# Reading a Nanobody Interface, One Change at a Time

The target is a YqcI/YcgG family protein from Halobacteria, possibly a single domain of it. The binder is a nanobody of 119 residues. Residues are numbered sequentially along each chain.

Target sequence: MSVSHPRTREAIESAVEAGRLDGWEARRYRAFDETMTDEAPPFPCFFAVDAHETGDLRYLFAPDPTTDAGERTVAEGLAAYLEEAPDIASITSLVVFFEPPDRELSAAAYRDRFWDLLAGLRERDPEPWPDDVPSDPADPEWEFCFAGEPMFVVARAPCYERRRSRYTPHGLELTIQPRWVFDGLSPDTKAGEEARDRIRDRLADYDEIPPHPDIGDYGASGVHEWEQYVLPDTNDDRIDEFPVAPDDWTV

Starting binder sequence: EVQLVESGGGLVQPGGSLRLSCAASGRTSIIFAMGWFRQAPGQEREFVALIIRVGGITDYSDSAKGRFTISRDNAKNTVYLQMNSLKPEDTGVYFCAAALRTEDRIDYWGQGTQVTVSS

Modelled complex:
């Protein structure tokens, strides 16, 4: 099996039990499993919790995100995942665990690593930006795209103290969800409205601060999905300009 | 492929109760939502109830709300419709439905099961 191919929950757990996976990869998986299975209080995104429980998530372990090997591993693993995802489940995500850094990093350092990685993925994408997704990040319908697919990307990291939902120990973690996964949960449906309300209520119980202002209703004025990818740990910080310079962003 | 098999239809008196079942088989992990539609003679098929596979979010038609309850047994890949306080206008063929992407586009249908409320 290629190192860059996403793994199932069963494969990871078997490898851990057999001692074939016992370093930082095992620690990252265990921390994720503990987060998804803790009921006091449960993790806010119940779609992620349920998908982890049913074996419908996929997991990728990648080298340090600042390296060519790290970028290449994510590009290859994400492409493979996107091809397989429609056959995995109706609700599925890719979870990427990066090799931990050698020292503690600031929130700004994690944000820069996140956005540099996305920019690097754009340079590695053999497919053009999709015709039906806006290429201008100022457009409220803009979404990150790779391999012709729009998606939602969320970062978790050790730098969070108040926003527990974004905290993970050891290093950078991504959750990547293809846009089609939520086609049936749009804001103009009862199911979508109820799902968003339920997640907001769970966020209020889980985090030590209220939900960030940039977490708005789907389709609400002034909301851009990319503002949610890497949230600040406080609610008085806002990132109102797309973080990557146009010359560094490939369309 | 997904196959849907309904059971539990029958004859019941007004005010009575009936429980329908729909077992899904095949590639059930790709199902987004399952639910029930019904069709009376000479009428178009109408929505009754629906449940999302993940999270258990439900939706009901106005005529079903308060009387019918949809539920799901994930281990059995089976969806149930508990119908209480049945009325003659509930008479019809009840079809199990499965949607892969959105609740407003049904991708698979069962064969249907007859429900008759004696009037």

The site on the target mixes greasy and charged surface. Helices supply F46, F47, D50, T54, P86, D87, I88, W180, V181, K190, A191, E194, A195 and R198; loops add D56, A89, S90, I91, D183, G184 and L185. The binder meets it with three loops, CDR1, CDR2 and CDR3. In the starting model, R27 and S29 to F32 of CDR1 lie along target residues 87 to 90 and 184 to 185, CDR2 covers the helices, and R101 and T102 of CDR3 reach W180, D183 and G184.

Both the structures and the effects described here are computed at the binding interface, not measured, so whether any of these designs really binds is unknown. Each trial is compared with the parent, the best design so far.

## Trial 1: S29Y, I30Q, T102K

Q: Tell me if changing S29Y and I30Q in CDR1, together with T102K in CDR3, compromises binding.

A: Yes, predicted binding is badly compromised, and the parent stays. In the parent, S29 hydrogen-bonds to the backbone of target I88 and rests on A89, I30 lies against D87, and T102 touches D183 and G184. The model cannot place the variant with confidence, so its new contacts are unreadable. Larger or more polar side chains may fit poorly here, but the three changes cannot be told apart.

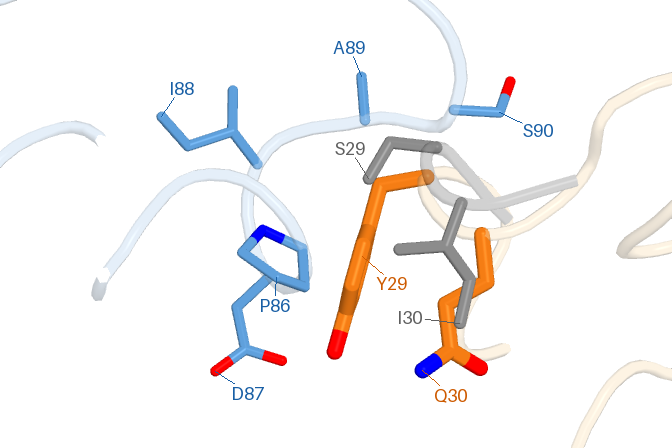
Close-up of S29Y and I30Q with target residues P86, D87, I88, A89 and S90; the old side chains are gray, the new ones orange and the target's residues blue. Here and below, any dashes link polar atoms that lie close in one sampled model; the text follows the consensus of the predictions, so the two can differ.

## Trial 2: R101L

Q: If it isn't too much trouble, could you let me know whether R101L in CDR3 is likely to hurt the interaction with the target?

A: Yes, it is predicted to hurt it, and the parent stays. R101 lies against target W180, forms a salt bridge with D183 and pairs backbone to backbone with G184. L101 keeps only faint contact with D183 and G184. Leucine has no charge to offer an aspartate, which probably accounts for much of the loss.

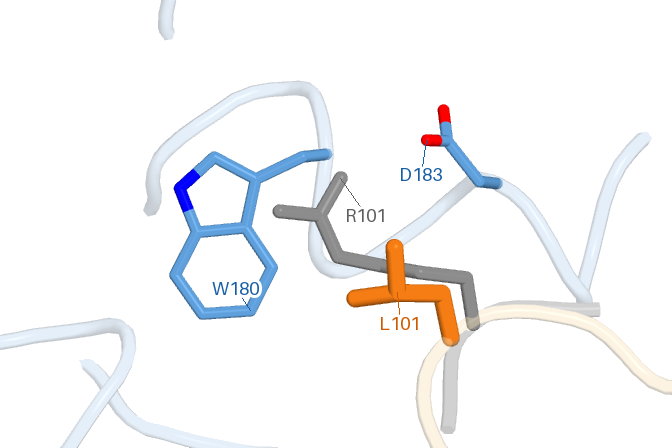
Close-up of R101L with target residues W180 and D183.

## Trial 3: S29M, F32R, G55Q

Q: Does combining S29M and F32R in CDR1 with G55Q in CDR2 strengthen the binding of the binder to the target?

A: No, binding is predicted to get much weaker, and the parent stays. The parent's F32 sits on target G184 and L185, while the backbone of G55 hydrogen-bonds to R198. S29 holds I88, A89 and S90 as before. No reliable pose emerges for the variant. Putting a charge where an aromatic ring met L185 is a plausible problem, though the trial cannot separate it from the other two changes.

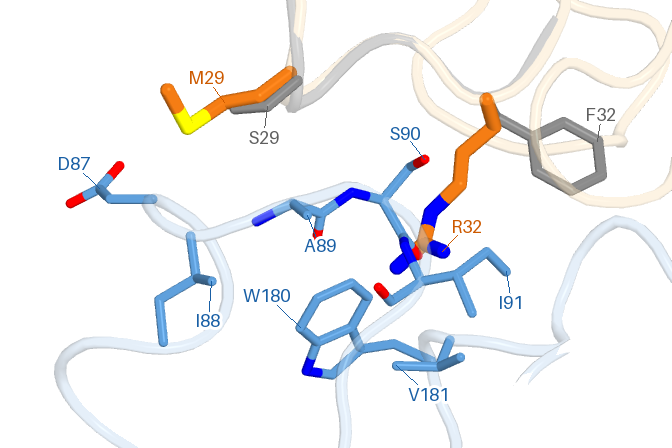
Close-up of S29M and F32R, the variant laid onto the earlier design's pose, with target residues D87, I88, A89, S90, I91, W180 and V181.

## Trial 4: I30H, F32H, V54I

Q: Statement: I30H and F32H in CDR1, with V54I in CDR2, would impair recognition of the target. True?

A: True, recognition is predicted to be severely impaired, and the parent stays. V54 nestles against target F47, D50 and I91, I30 against D87, and F32 against G184 and L185. The model gives the variant no trustworthy placement. V54I is a mild change, since both side chains are greasy; the two histidines bring more polarity to CDR1 and may matter more, but nothing here isolates them.

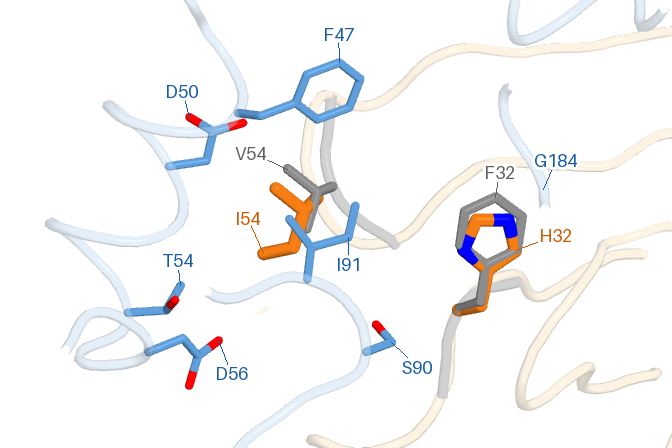
Close-up of V54I and F32H with target residues F47, D50, T54, D56, S90, I91 and G184.

## Trial 5: I30N

Q: Does the I30N variant, changed at a single CDR1 position, bind the target more tightly than the parent does?

A: No, it is predicted to bind less tightly, and the parent stays. I30 lies against target D87. N30 still comes near P86, D87, I88, A89 and S90, but only loosely. Asparagine is polar and lacks isoleucine's greasy bulk, which may explain the weaker contact.

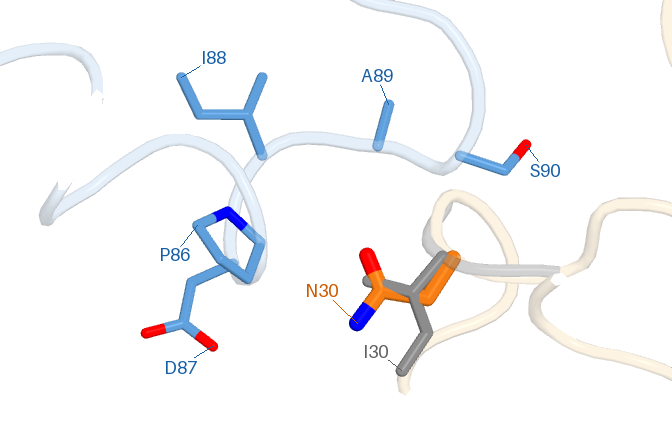
Close-up of I30N with target residues P86, D87, I88, A89 and S90.

## Trial 6: R27E, I31M, G55P

Q: Tell me if R27E and I31M in CDR1, plus G55P in CDR2, compromise binding.

A: Yes, predicted binding is compromised, and the parent stays. R27 has a salt bridge with target D87; E27 has no steady contact, as expected when two negative charges face each other. At position 31 the backbone hydrogen bond to S90 survives. P55 gives up the backbone hydrogen bond to R198 and rests on F46, which V54 now touches too. R101 also loses its salt bridge with D183. The costs cannot be divided among the three changes.

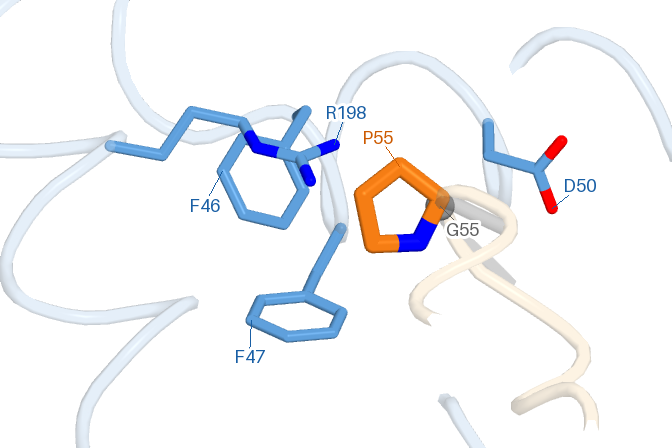
Close-up of G55P with target residues F46, F47, D50 and R198.

## Trial 7: F32G, R101L

Q: If it isn't too much trouble, could you let me know whether F32G in CDR1 and R101L in CDR3 together are likely to hurt the interaction with the target?

A: Yes, they are predicted to hurt it greatly, and the parent stays. F32 covers target G184 and L185, and R101 engages W180, D183 and G184. The variant cannot be posed with confidence. R101L alone is predicted to be harmful, but less so, which suggests that removing the ring at position 32 adds to the damage.

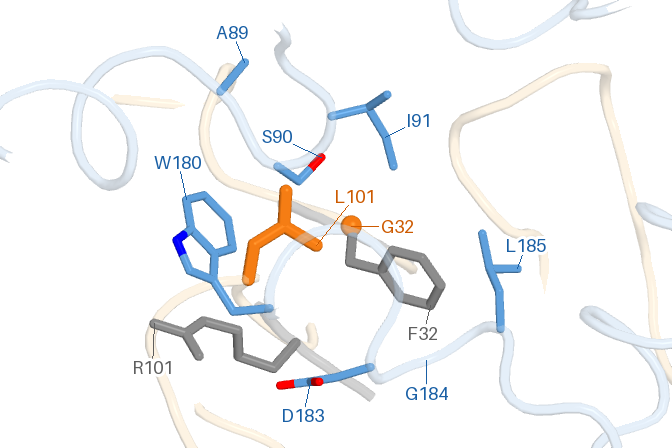
Close-up of R101L and F32G, the variant laid onto the earlier design's pose, with target residues A89, S90, I91, W180, D183, G184 and L185.

## Trial 8: I52L

Q: Does I52L in CDR2 strengthen the binding of the binder to the target?

A: Yes, it is predicted to strengthen binding, so L52 joins the parent. Both I52 and L52 rest on target A191, a small greasy residue that suits either. The listed contacts are the same before and after, so they do not explain the gain.

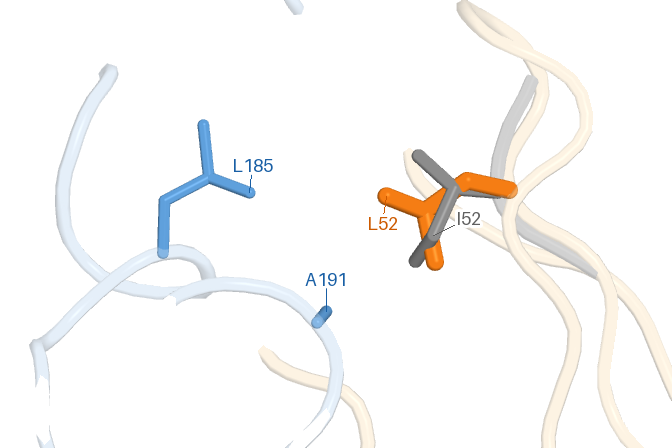
Close-up of I52L with target residues L185 and A191.

## Trial 9: F32A

Q: Statement: F32A in CDR1 would impair recognition of the target. True?

A: True, recognition is predicted to be severely impaired, and the parent, with L52, stays. F32 sits on target G184 and L185, whereas A32 only grazes S90. Contacts elsewhere go too: L52 with A191, the R101 backbone pairing with G184, and T102 with D183. Alanine is probably too small to replace the ring's greasy surface.

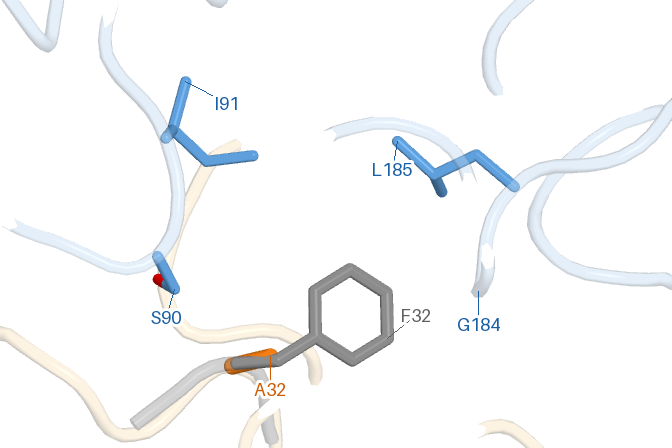
Close-up of F32A with target residues S90, I91, G184 and L185.

## Trial 10: S29N, R105D

Q: Does the variant with S29N in CDR1 and R105D in CDR3 bind the target more tightly than the parent does?

A: Yes, it is predicted to bind more tightly, and both changes join the parent. S29's hydrogen bond to the backbone of target I88 gives way to one from N29 to D56. Contact with A89 and the backbone pairing with S90 remain, while I57 loses F46. Position 105 has no steady contact in either form. The longer polar side chain at 29 may help by reaching D56, but the pair was tested together.

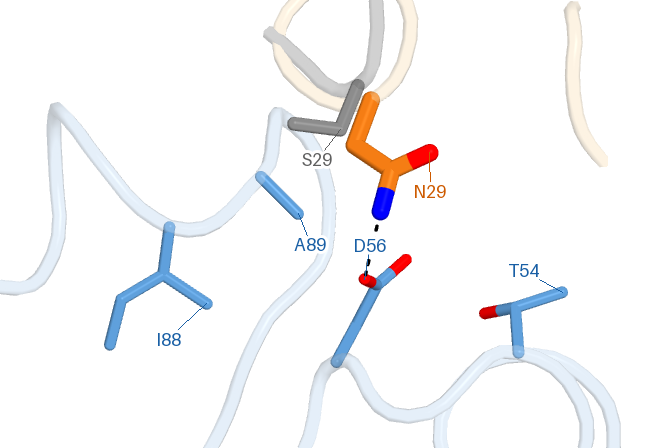
Close-up of S29N with target residues T54, D56, I88 and A89.

## Trial 11: T102S

Q: Tell me if T102S in CDR3 compromises binding.

A: No, predicted binding is about the same, and the parent stays. T102 rests on target D183 and G184; S102 makes only slight contact with them. Serine is smaller than threonine, and the lost contact seems to matter little.

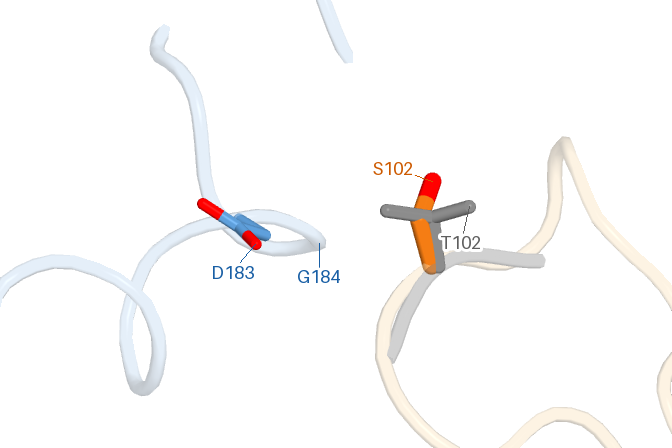
Close-up of T102S with target residues D183 and G184.

## Trial 12: D104N

Q: If it isn't too much trouble, could you let me know whether D104N in CDR3 is likely to hurt the interaction with the target?

A: No, the interaction is predicted to stay about the same, and the parent stays. Neither D104 nor N104 holds a steady contact with the target, so losing the charge has little to act on directly. T102 does lose its contacts with D183 and G184, again without a clear predicted cost.

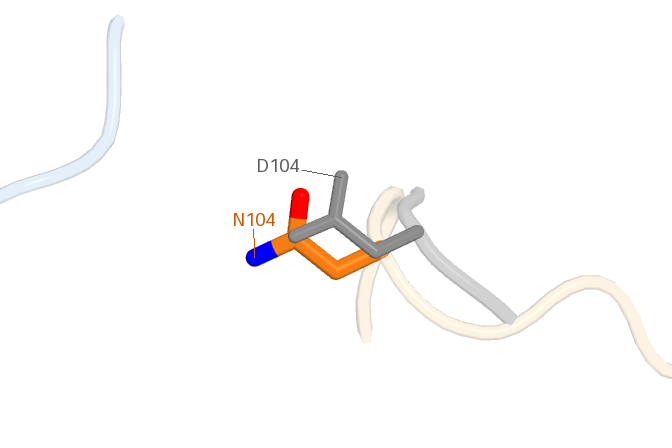
Close-up of D104N, with no target residue close enough to be drawn.

## Trial 13: N29K

Q: Does N29K in CDR1 strengthen the binding of the binder to the target?

A: No, binding is predicted to stay about the same, and the parent keeps N29. N29 hydrogen-bonds to target D56; K29 forms a salt bridge with it and adds a hydrogen bond to the backbone of T54. Contact with A89 and the backbone pairing with S90 persist. Both side chains can satisfy the acidic D56, which may be why they come out level.

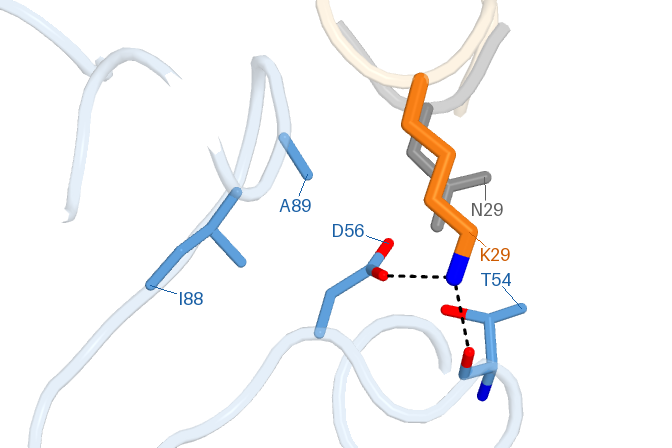
Close-up of N29K with target residues T54, D56, I88 and A89.

## Trial 14: A99G, T102S, D104N

Q: Statement: A99G, T102S and D104N, all in CDR3, would impair recognition of the target. True?

A: Not true; recognition is predicted to improve, and all three changes join the parent. None of the three new residues has a steady target contact. Elsewhere, N29 gains a backbone hydrogen bond to target S90, R53 a hydrogen bond to S90, and F32 contact with I91, while T58 loses K190 and R101 its backbone pairing with G184. T102S and D104N are each about neutral alone, so the gain may come from A99G or from the combination.

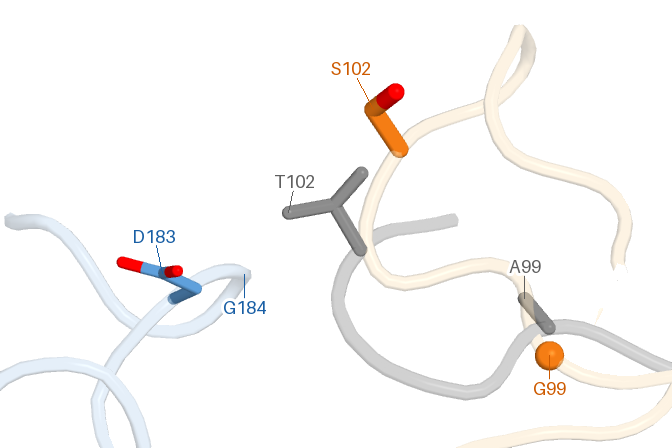
Close-up of T102S and A99G with target residues D183 and G184.

## The best design

The best design is the one from trial 14. It carries S29N, I52L, A99G, T102S, D104N and R105D, and is predicted to be far better than the starting binder.

Final binder sequence: EVQLVESGGGLVQPGGSLRLSCAASGRTNIIFAMGWFRQAPGQEREFVALILRVGGITDYSDSAKGRFTISRDNAKNTVYLQMNSLKPEDTGVYFCAAGLRSENDIDYWGQGTQVTVSS

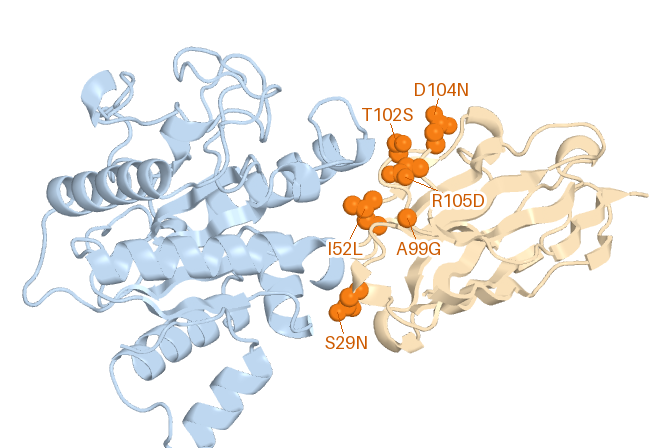
The whole final complex, with the target pale blue, the binder pale orange and the side chains that differ from the start shown as orange spheres.

## What this target wants from a binder

The predictions favor an aromatic ring at position 32, against target I91, G184 and L185. Alanine alone is very costly there, and glycine, arginine and histidine all appear in combinations that fare badly.

They also favor arginine at 101, which in the final model rests on W180 and D183 and hydrogen-bonds to the backbone of S90, W180, V181 and D183; leucine is a poor substitute. Arginines at 27 and 53 suit the acidic D87 and D56. Glutamate at 27 loses its contact, though it was tried only alongside other changes.

At 29, a polar or positive side chain that reaches D56 looks suitable: asparagine and lysine come out level, while tyrosine and methionine appear only in losing combinations. At 30, greasy isoleucine is favored over asparagine. CDR2 should offer modest greasy side chains at 52, 54 and 57, with leucine preferred to isoleucine at 52. Glycine at 55 is the safer choice, since its backbone bonds to R198, but its replacements were never tested alone.

Position 102 tolerates serine, and 104 tolerates asparagine. Above all, the predictions advise against trading the ring at 32 or the charge at 101 for something smaller or neutral.